The target is a DUF4468 domain-containing protein from Thermodesulfobacteriota.

Target sequence: MRKNMNVLLAITFFLISGCAVTKQAPVVPPEELTLQEVHEIALSKDAIFARSLEWMARTFVDSTQAIELRDKENGKIIGKGMTEFYNGEMPTPCRFTIMIEAKDNKYRVTYSNFTGMWGAARNLPRPLWHAGHIEQVKAKLRKLDATLYAYLSEEKNRKDW

Starting binder: SLQAAMELMMQMIQNIIKEGEQFIEALKNTDDPEEKKKIIKRYGKSFPESFKELGEFIKINFG

All structures and binding outcomes here are computed predictions, unconfirmed by measurement.

## Trial 1

Is tyrosine in place of the binder's Leu8 harmful or helpful? Helpful, the prediction says. Leucine, on helix 1, lies against the target's Val27, Arg126 and Trp129. Tyrosine keeps these contacts, reaches Pro127, and hydrogen-bonds to Arg126 and the Pro127 backbone. A ring with a polar tip seems to suit this partly greasy, partly polar site. This design becomes the template, the basis for further changes.

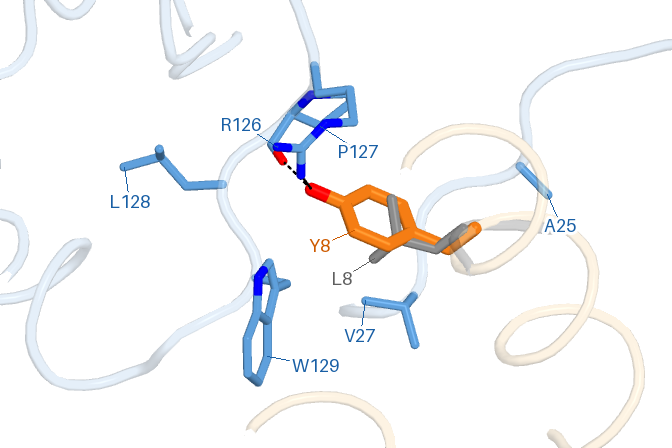
Tyrosine (orange) in place of Leu8 (gray), with target residues in blue, including Val27, Arg126, Pro127 and Trp129. Dashes in these pictures mark polar contacts in a single prediction; the text follows the consensus of the predictions, so the two can differ.

## Trial 2

Good or bad for binding: leucine in place of Ile16, arginine in place of Gln22 and histidine in place of Phe51? Very bad, as modelled, with no reliable binding position. Only Gln22 steadily touches the target in the template, hydrogen-bonding to its Asn123. The other two may support the binder's fold, but the causes cannot be separated.

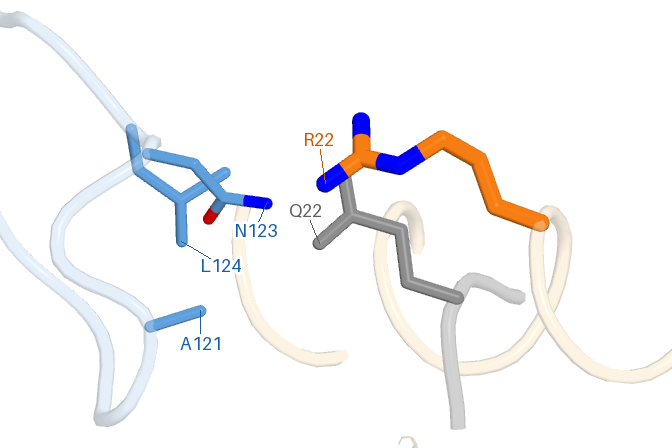
Arginine in place of Gln22, with target Ala121, Asn123 and Leu124.

## Trial 3

Is a variant with leucine in place of Tyr8 and aspartate in place of Glu53 worth pursuing? No, it is predicted to bind worse. The binder shifts, and leucine lacks tyrosine's hydrogen bonds. On helix 2, the shorter aspartate keeps the salt bridge to the target's Arg126 but loses its Trp129. Trial 1 suggests that removing tyrosine explains at least part of the drop.

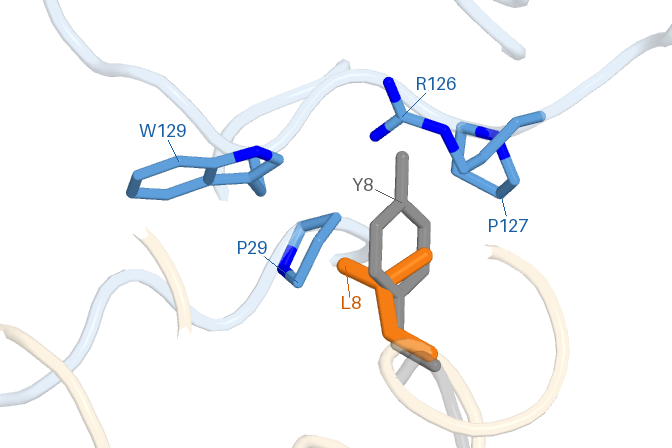
Leucine in place of Tyr8, with target Arg126, Pro127 and Trp129.

## Trial 4

How do glutamine in place of Glu49 and glutamate in place of Ile60 compare with the template? Together they probably outperform it, and both are carried forward. On helix 2, Glu49 only grazes the target's Asn87 and Met90, whereas neutral glutamine settles against Met90. Position 60 touches the target's Trp129 either way. Neither change can be credited alone.

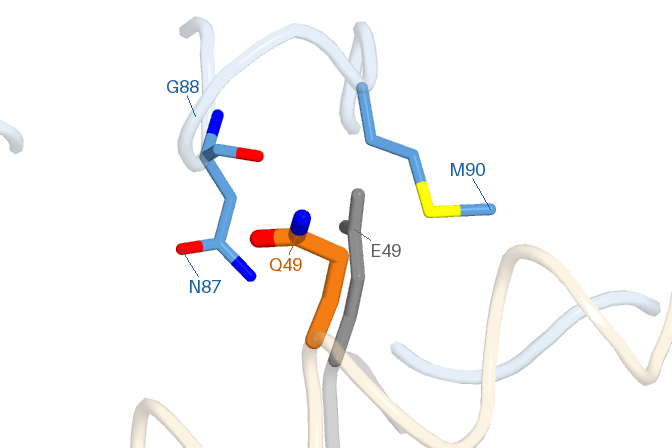
Glutamine in place of Glu49, with target Asn87, Gly88 and Met90.

## Trial 5

With glutamate in place of Met12 and valine in place of Phe57, is binding increased, decreased or unchanged? Sharply decreased, by prediction, and no dependable complex emerges. In the template, Met12 rests on the target's Arg126, and Phe57 on its Val27 and Trp129. Adding a charge while removing a large ring plausibly strips away nonpolar packing.

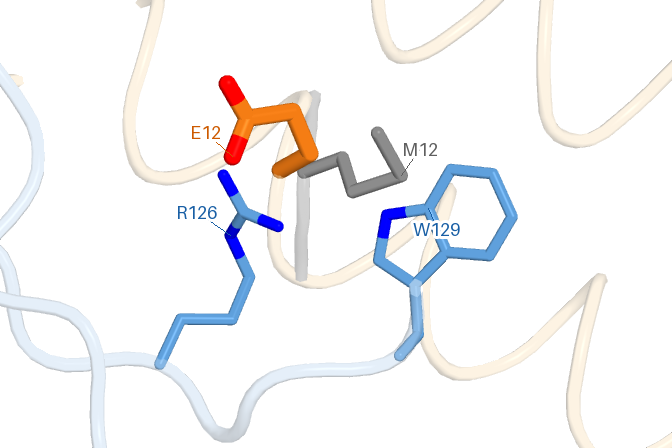
Glutamate in place of Met12, overlaid on the template's pose, with target Arg126 and Trp129.

## Trial 6

True or false: methionine in place of Gln22 would favor binding. False; it is expected to weaken it. Methionine still touches the target's Asn123 but cannot reproduce glutamine's hydrogen bond, and the binder shifts. This spot on helix 1 appears to need a polar group.

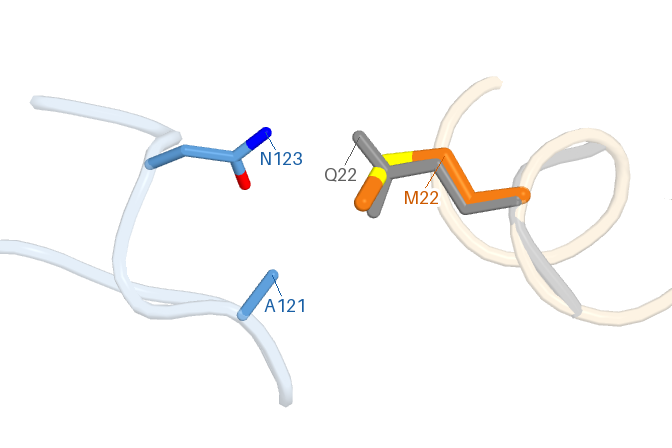
Methionine in place of Gln22, with target Ala121 and Asn123.

## Trial 7

Are aspartate in place of Ala4 and isoleucine in place of Glu19 harmful or helpful? Very harmful, apparently, as the prediction finds no convincing pose. In the template, Ala4 brushes the target's Val27, while Glu19 meets its Gly119 and hydrogen-bonds to its Ala120 backbone. Isoleucine's side chain cannot make that bond, and aspartate may sit poorly beside valine. Either could be responsible.

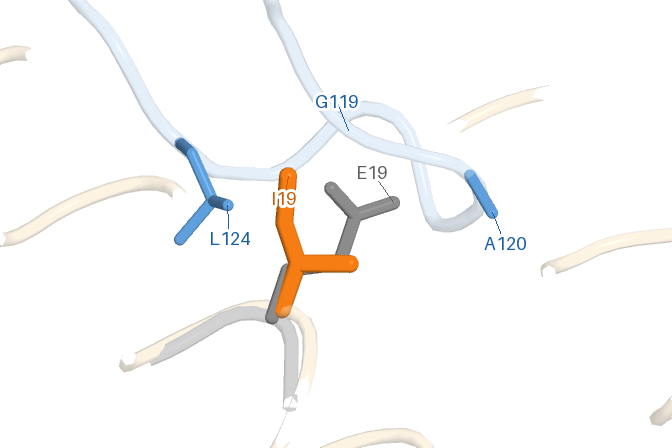
Isoleucine in place of Glu19, overlaid on the template's pose, with target Gly119, Ala120 and Leu124.

## Trial 8

Good or bad for binding: glutamine in place of Tyr8? Very bad, by computation. Glutamine preserves the hydrogen bond to the target's Pro127 backbone but gives up the bond to Arg126 and all the ring's packing. That one polar link is seemingly not enough.

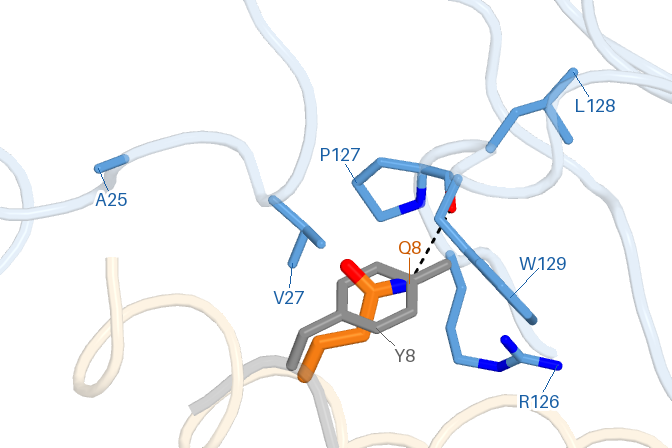
Glutamine in place of Tyr8, with target Val27, Arg126, Pro127 and Trp129.

## Trial 9

Is tyrosine in place of Gln11 worth pursuing? No, binding is modelled as weaker. Glutamine, on helix 1, hydrogen-bonds to the target's backbone at Lys23 and Ala25. Tyrosine bonds to the Pro125 backbone instead and leans on Gln24 and Arg126. The binder's Tyr8 also loses its packing on Pro127, so a second ring may disturb the first.

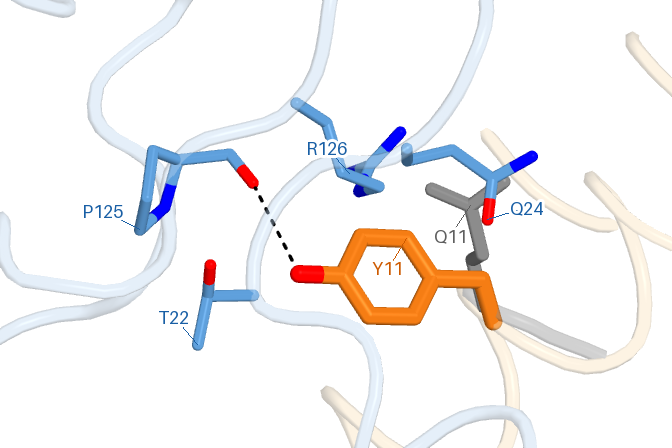
Tyrosine in place of Gln11, with target Gln24, Pro125 and Arg126.

## Trial 10

How do aspartate in place of Glu19 and asparagine in place of Gln49 compare with the template? They probably match it, and are not kept. Aspartate retains the contact with the target's Gly119 and the bond to its Ala120 backbone. Asparagine trades the target's Met90 for a bond to its Asn87 backbone. Shorter side chains of similar chemistry seem tolerated here.

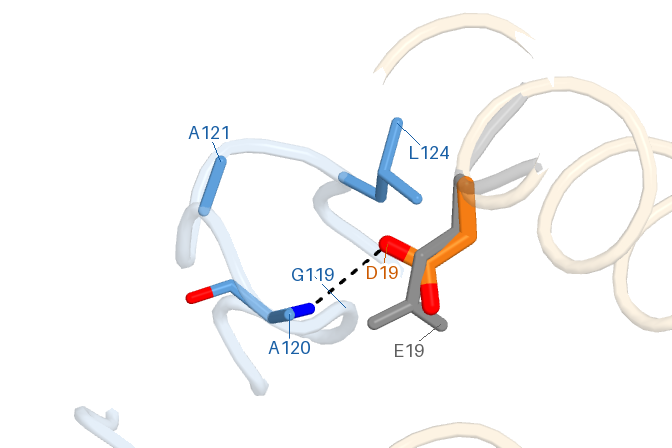
Aspartate in place of Glu19, with target Gly119 and Ala120.

## Trial 11

With glutamate in place of Lys18 and glutamine in place of Glu56, is binding increased, decreased or unchanged? Greatly decreased in the prediction, which cannot place the binder with confidence. In the template, Lys18 touches the target's Leu124, and Glu56 its Trp129. Both changes alter charge, but these contacts do not explain so large a loss.

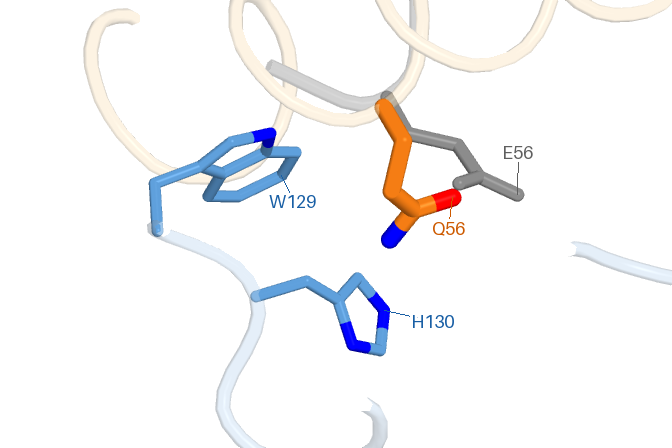
Glutamine in place of Glu56, overlaid on the template's pose, with target Trp129 and His130.

## Trial 12

True or false: aspartate in place of Glu53, on its own, would favor binding. False; predicted binding is about the same, and the template stays. Aspartate gives up the target's Trp118, Arg126 and Trp129, but it and the binder's Gln49 both hydrogen-bond to the target's Asn87, perhaps compensating. This points to losing Tyr8 as the main cost in trial 3, although that template differs.

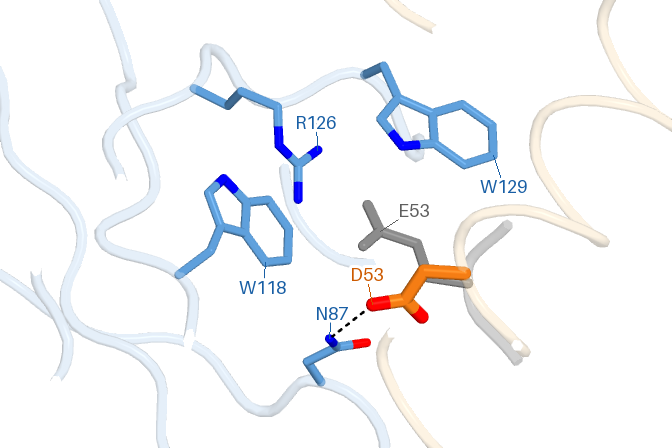
Aspartate in place of Glu53, with target Asn87, Trp118, Arg126 and Trp129.

## Trial 13

Is glutamine in place of Glu7 harmful or helpful? Neither, computation suggests, so it is set aside. This helix 1 glutamate has no lasting target contact in the template, and glutamine only skims the target's Thr22.

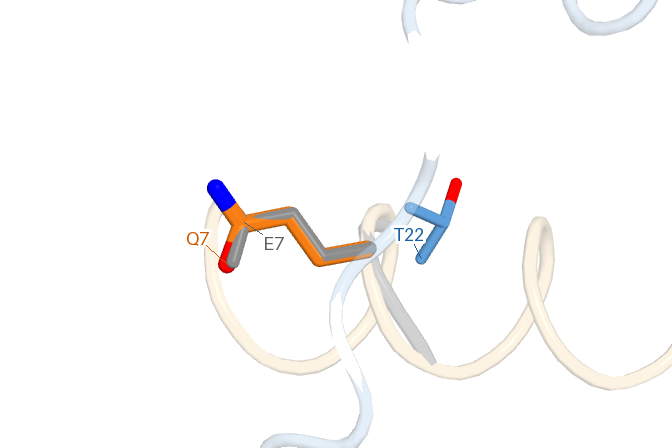
Glutamine in place of Glu7, with target Thr22.

## Trial 14

Good or bad for binding: serine in place of Tyr8? Very bad, as predicted. Serine has a hydroxyl too, but is presumably too short to deliver it. Both hydrogen bonds and the ring's packing vanish, leaving faint contact with the target's Gln24 and Arg126.

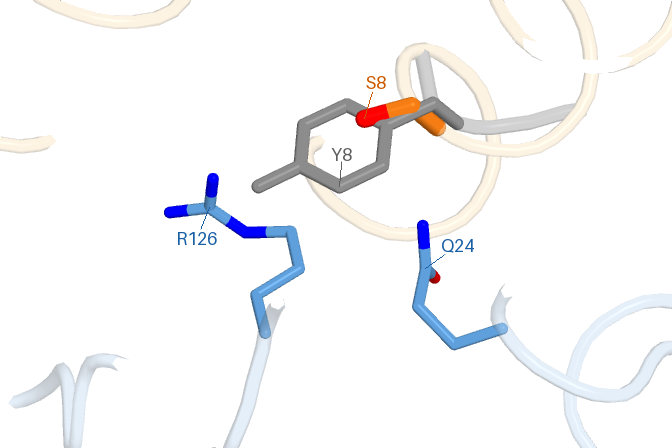
Serine in place of Tyr8, with target Gln24 and Arg126.

## Trial 15

Is a variant with aspartate in place of Asn15, serine in place of Asp31 and leucine in place of Phe47 worth pursuing? Yes, it is predicted to bind better and becomes the template. On helix 1, aspartate keeps asparagine's contact with the target's Leu124 and adds a salt bridge to its Arg126. Positions 31, in the loop, and 47, on helix 2, make no steady target contact before or after. The salt bridge is a plausible cause, though no trial isolates it.

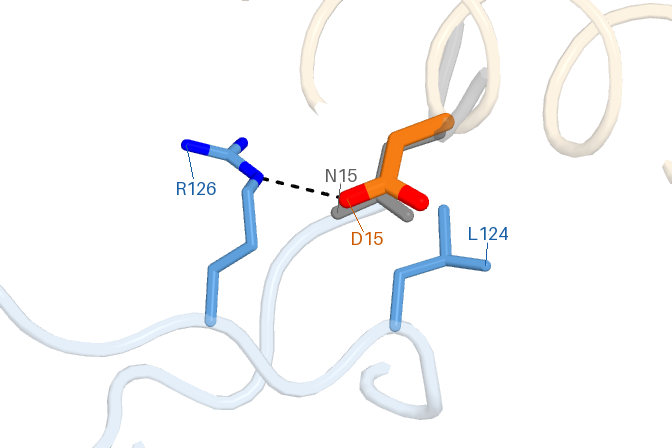
Aspartate in place of Asn15, with target Leu124 and Arg126.

## Trial 16

How does aspartate in place of Tyr8 compare with the template? It probably falls far short. The binder shifts, both hydrogen bonds go, and aspartate scarcely reaches the target's Val27, Arg126 and Trp129. A negative charge near arginine seems no substitute for the ring.

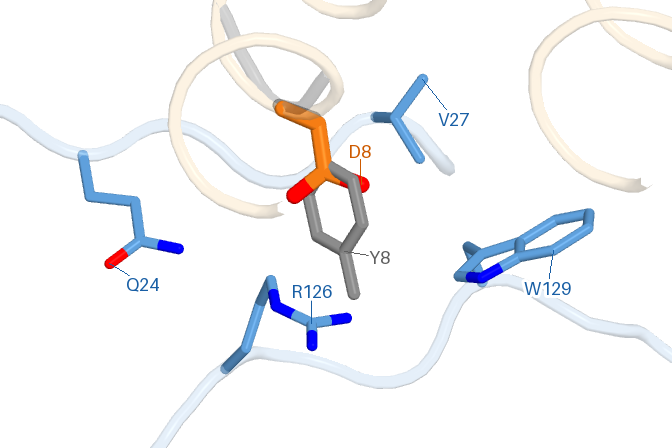
Aspartate in place of Tyr8, with target Val27, Arg126 and Trp129.

## Trial 17

With lysine in place of Glu7, is binding increased, decreased or unchanged? Essentially unchanged, by prediction, so the template stands. Both side chains just brush the target's Gln24, which may be why even reversing the charge matters little.

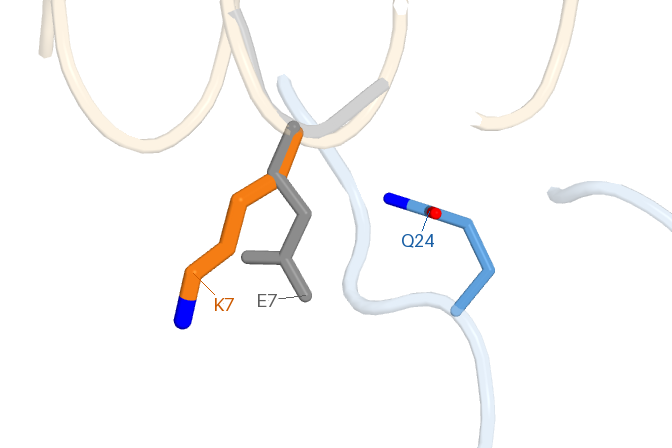
Lysine in place of Glu7, with target Gln24.

## What the predictions favor

The best design combines the changes from trials 1, 4 and 15. It has a confidently modelled interface and is predicted to bind far better than the starting binder.

Final binder: SLQAAMEYMMQMIQDIIKEGEQFIEALKNTSDPEEKKKIIKRYGKSLPQSFKELGEFIKENFG

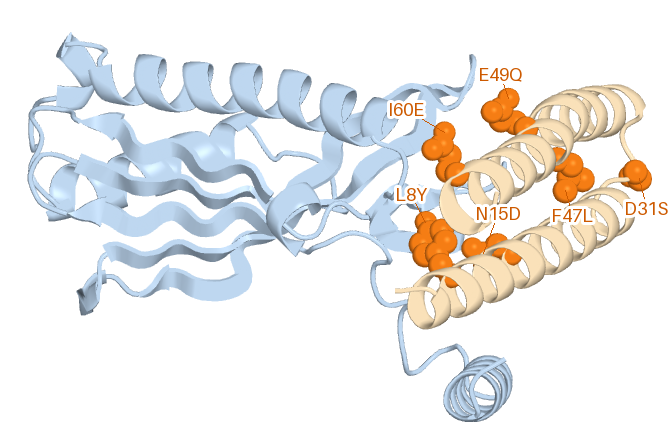
The final complex, with the target pale blue, the binder pale orange and side chains that differ from the start as orange spheres.

Above all, the predictions favor tyrosine at binder position 8, covering the target's Val27, Arg126, Pro127 and Trp129 while making two hydrogen bonds. Leucine does worse, and glutamine, serine and aspartate far worse. Around the target's Arg126 and Trp129, the favored design also has nonpolar Met12 and Phe57 and salt bridges from Asp15 and Glu53, although aspartate at 53 is tolerated.

Elsewhere on the binder, the predictions prefer glutamine to tyrosine at 11 and to methionine at 22, where it bonds to the target's Asn123. An acid at 19 and an amide at 49 appear suitable, and position 7 accepts either charge or none. Gln49 and Glu60 are supported only as a pair, and Asp15 only with Ser31 and Leu47.

Avoid small polar side chains at 8, and be wary of removing nonpolar bulk at 12 and 57, putting nonpolar side chains at 19 or 22, or altering the charges at 18 and 56 together.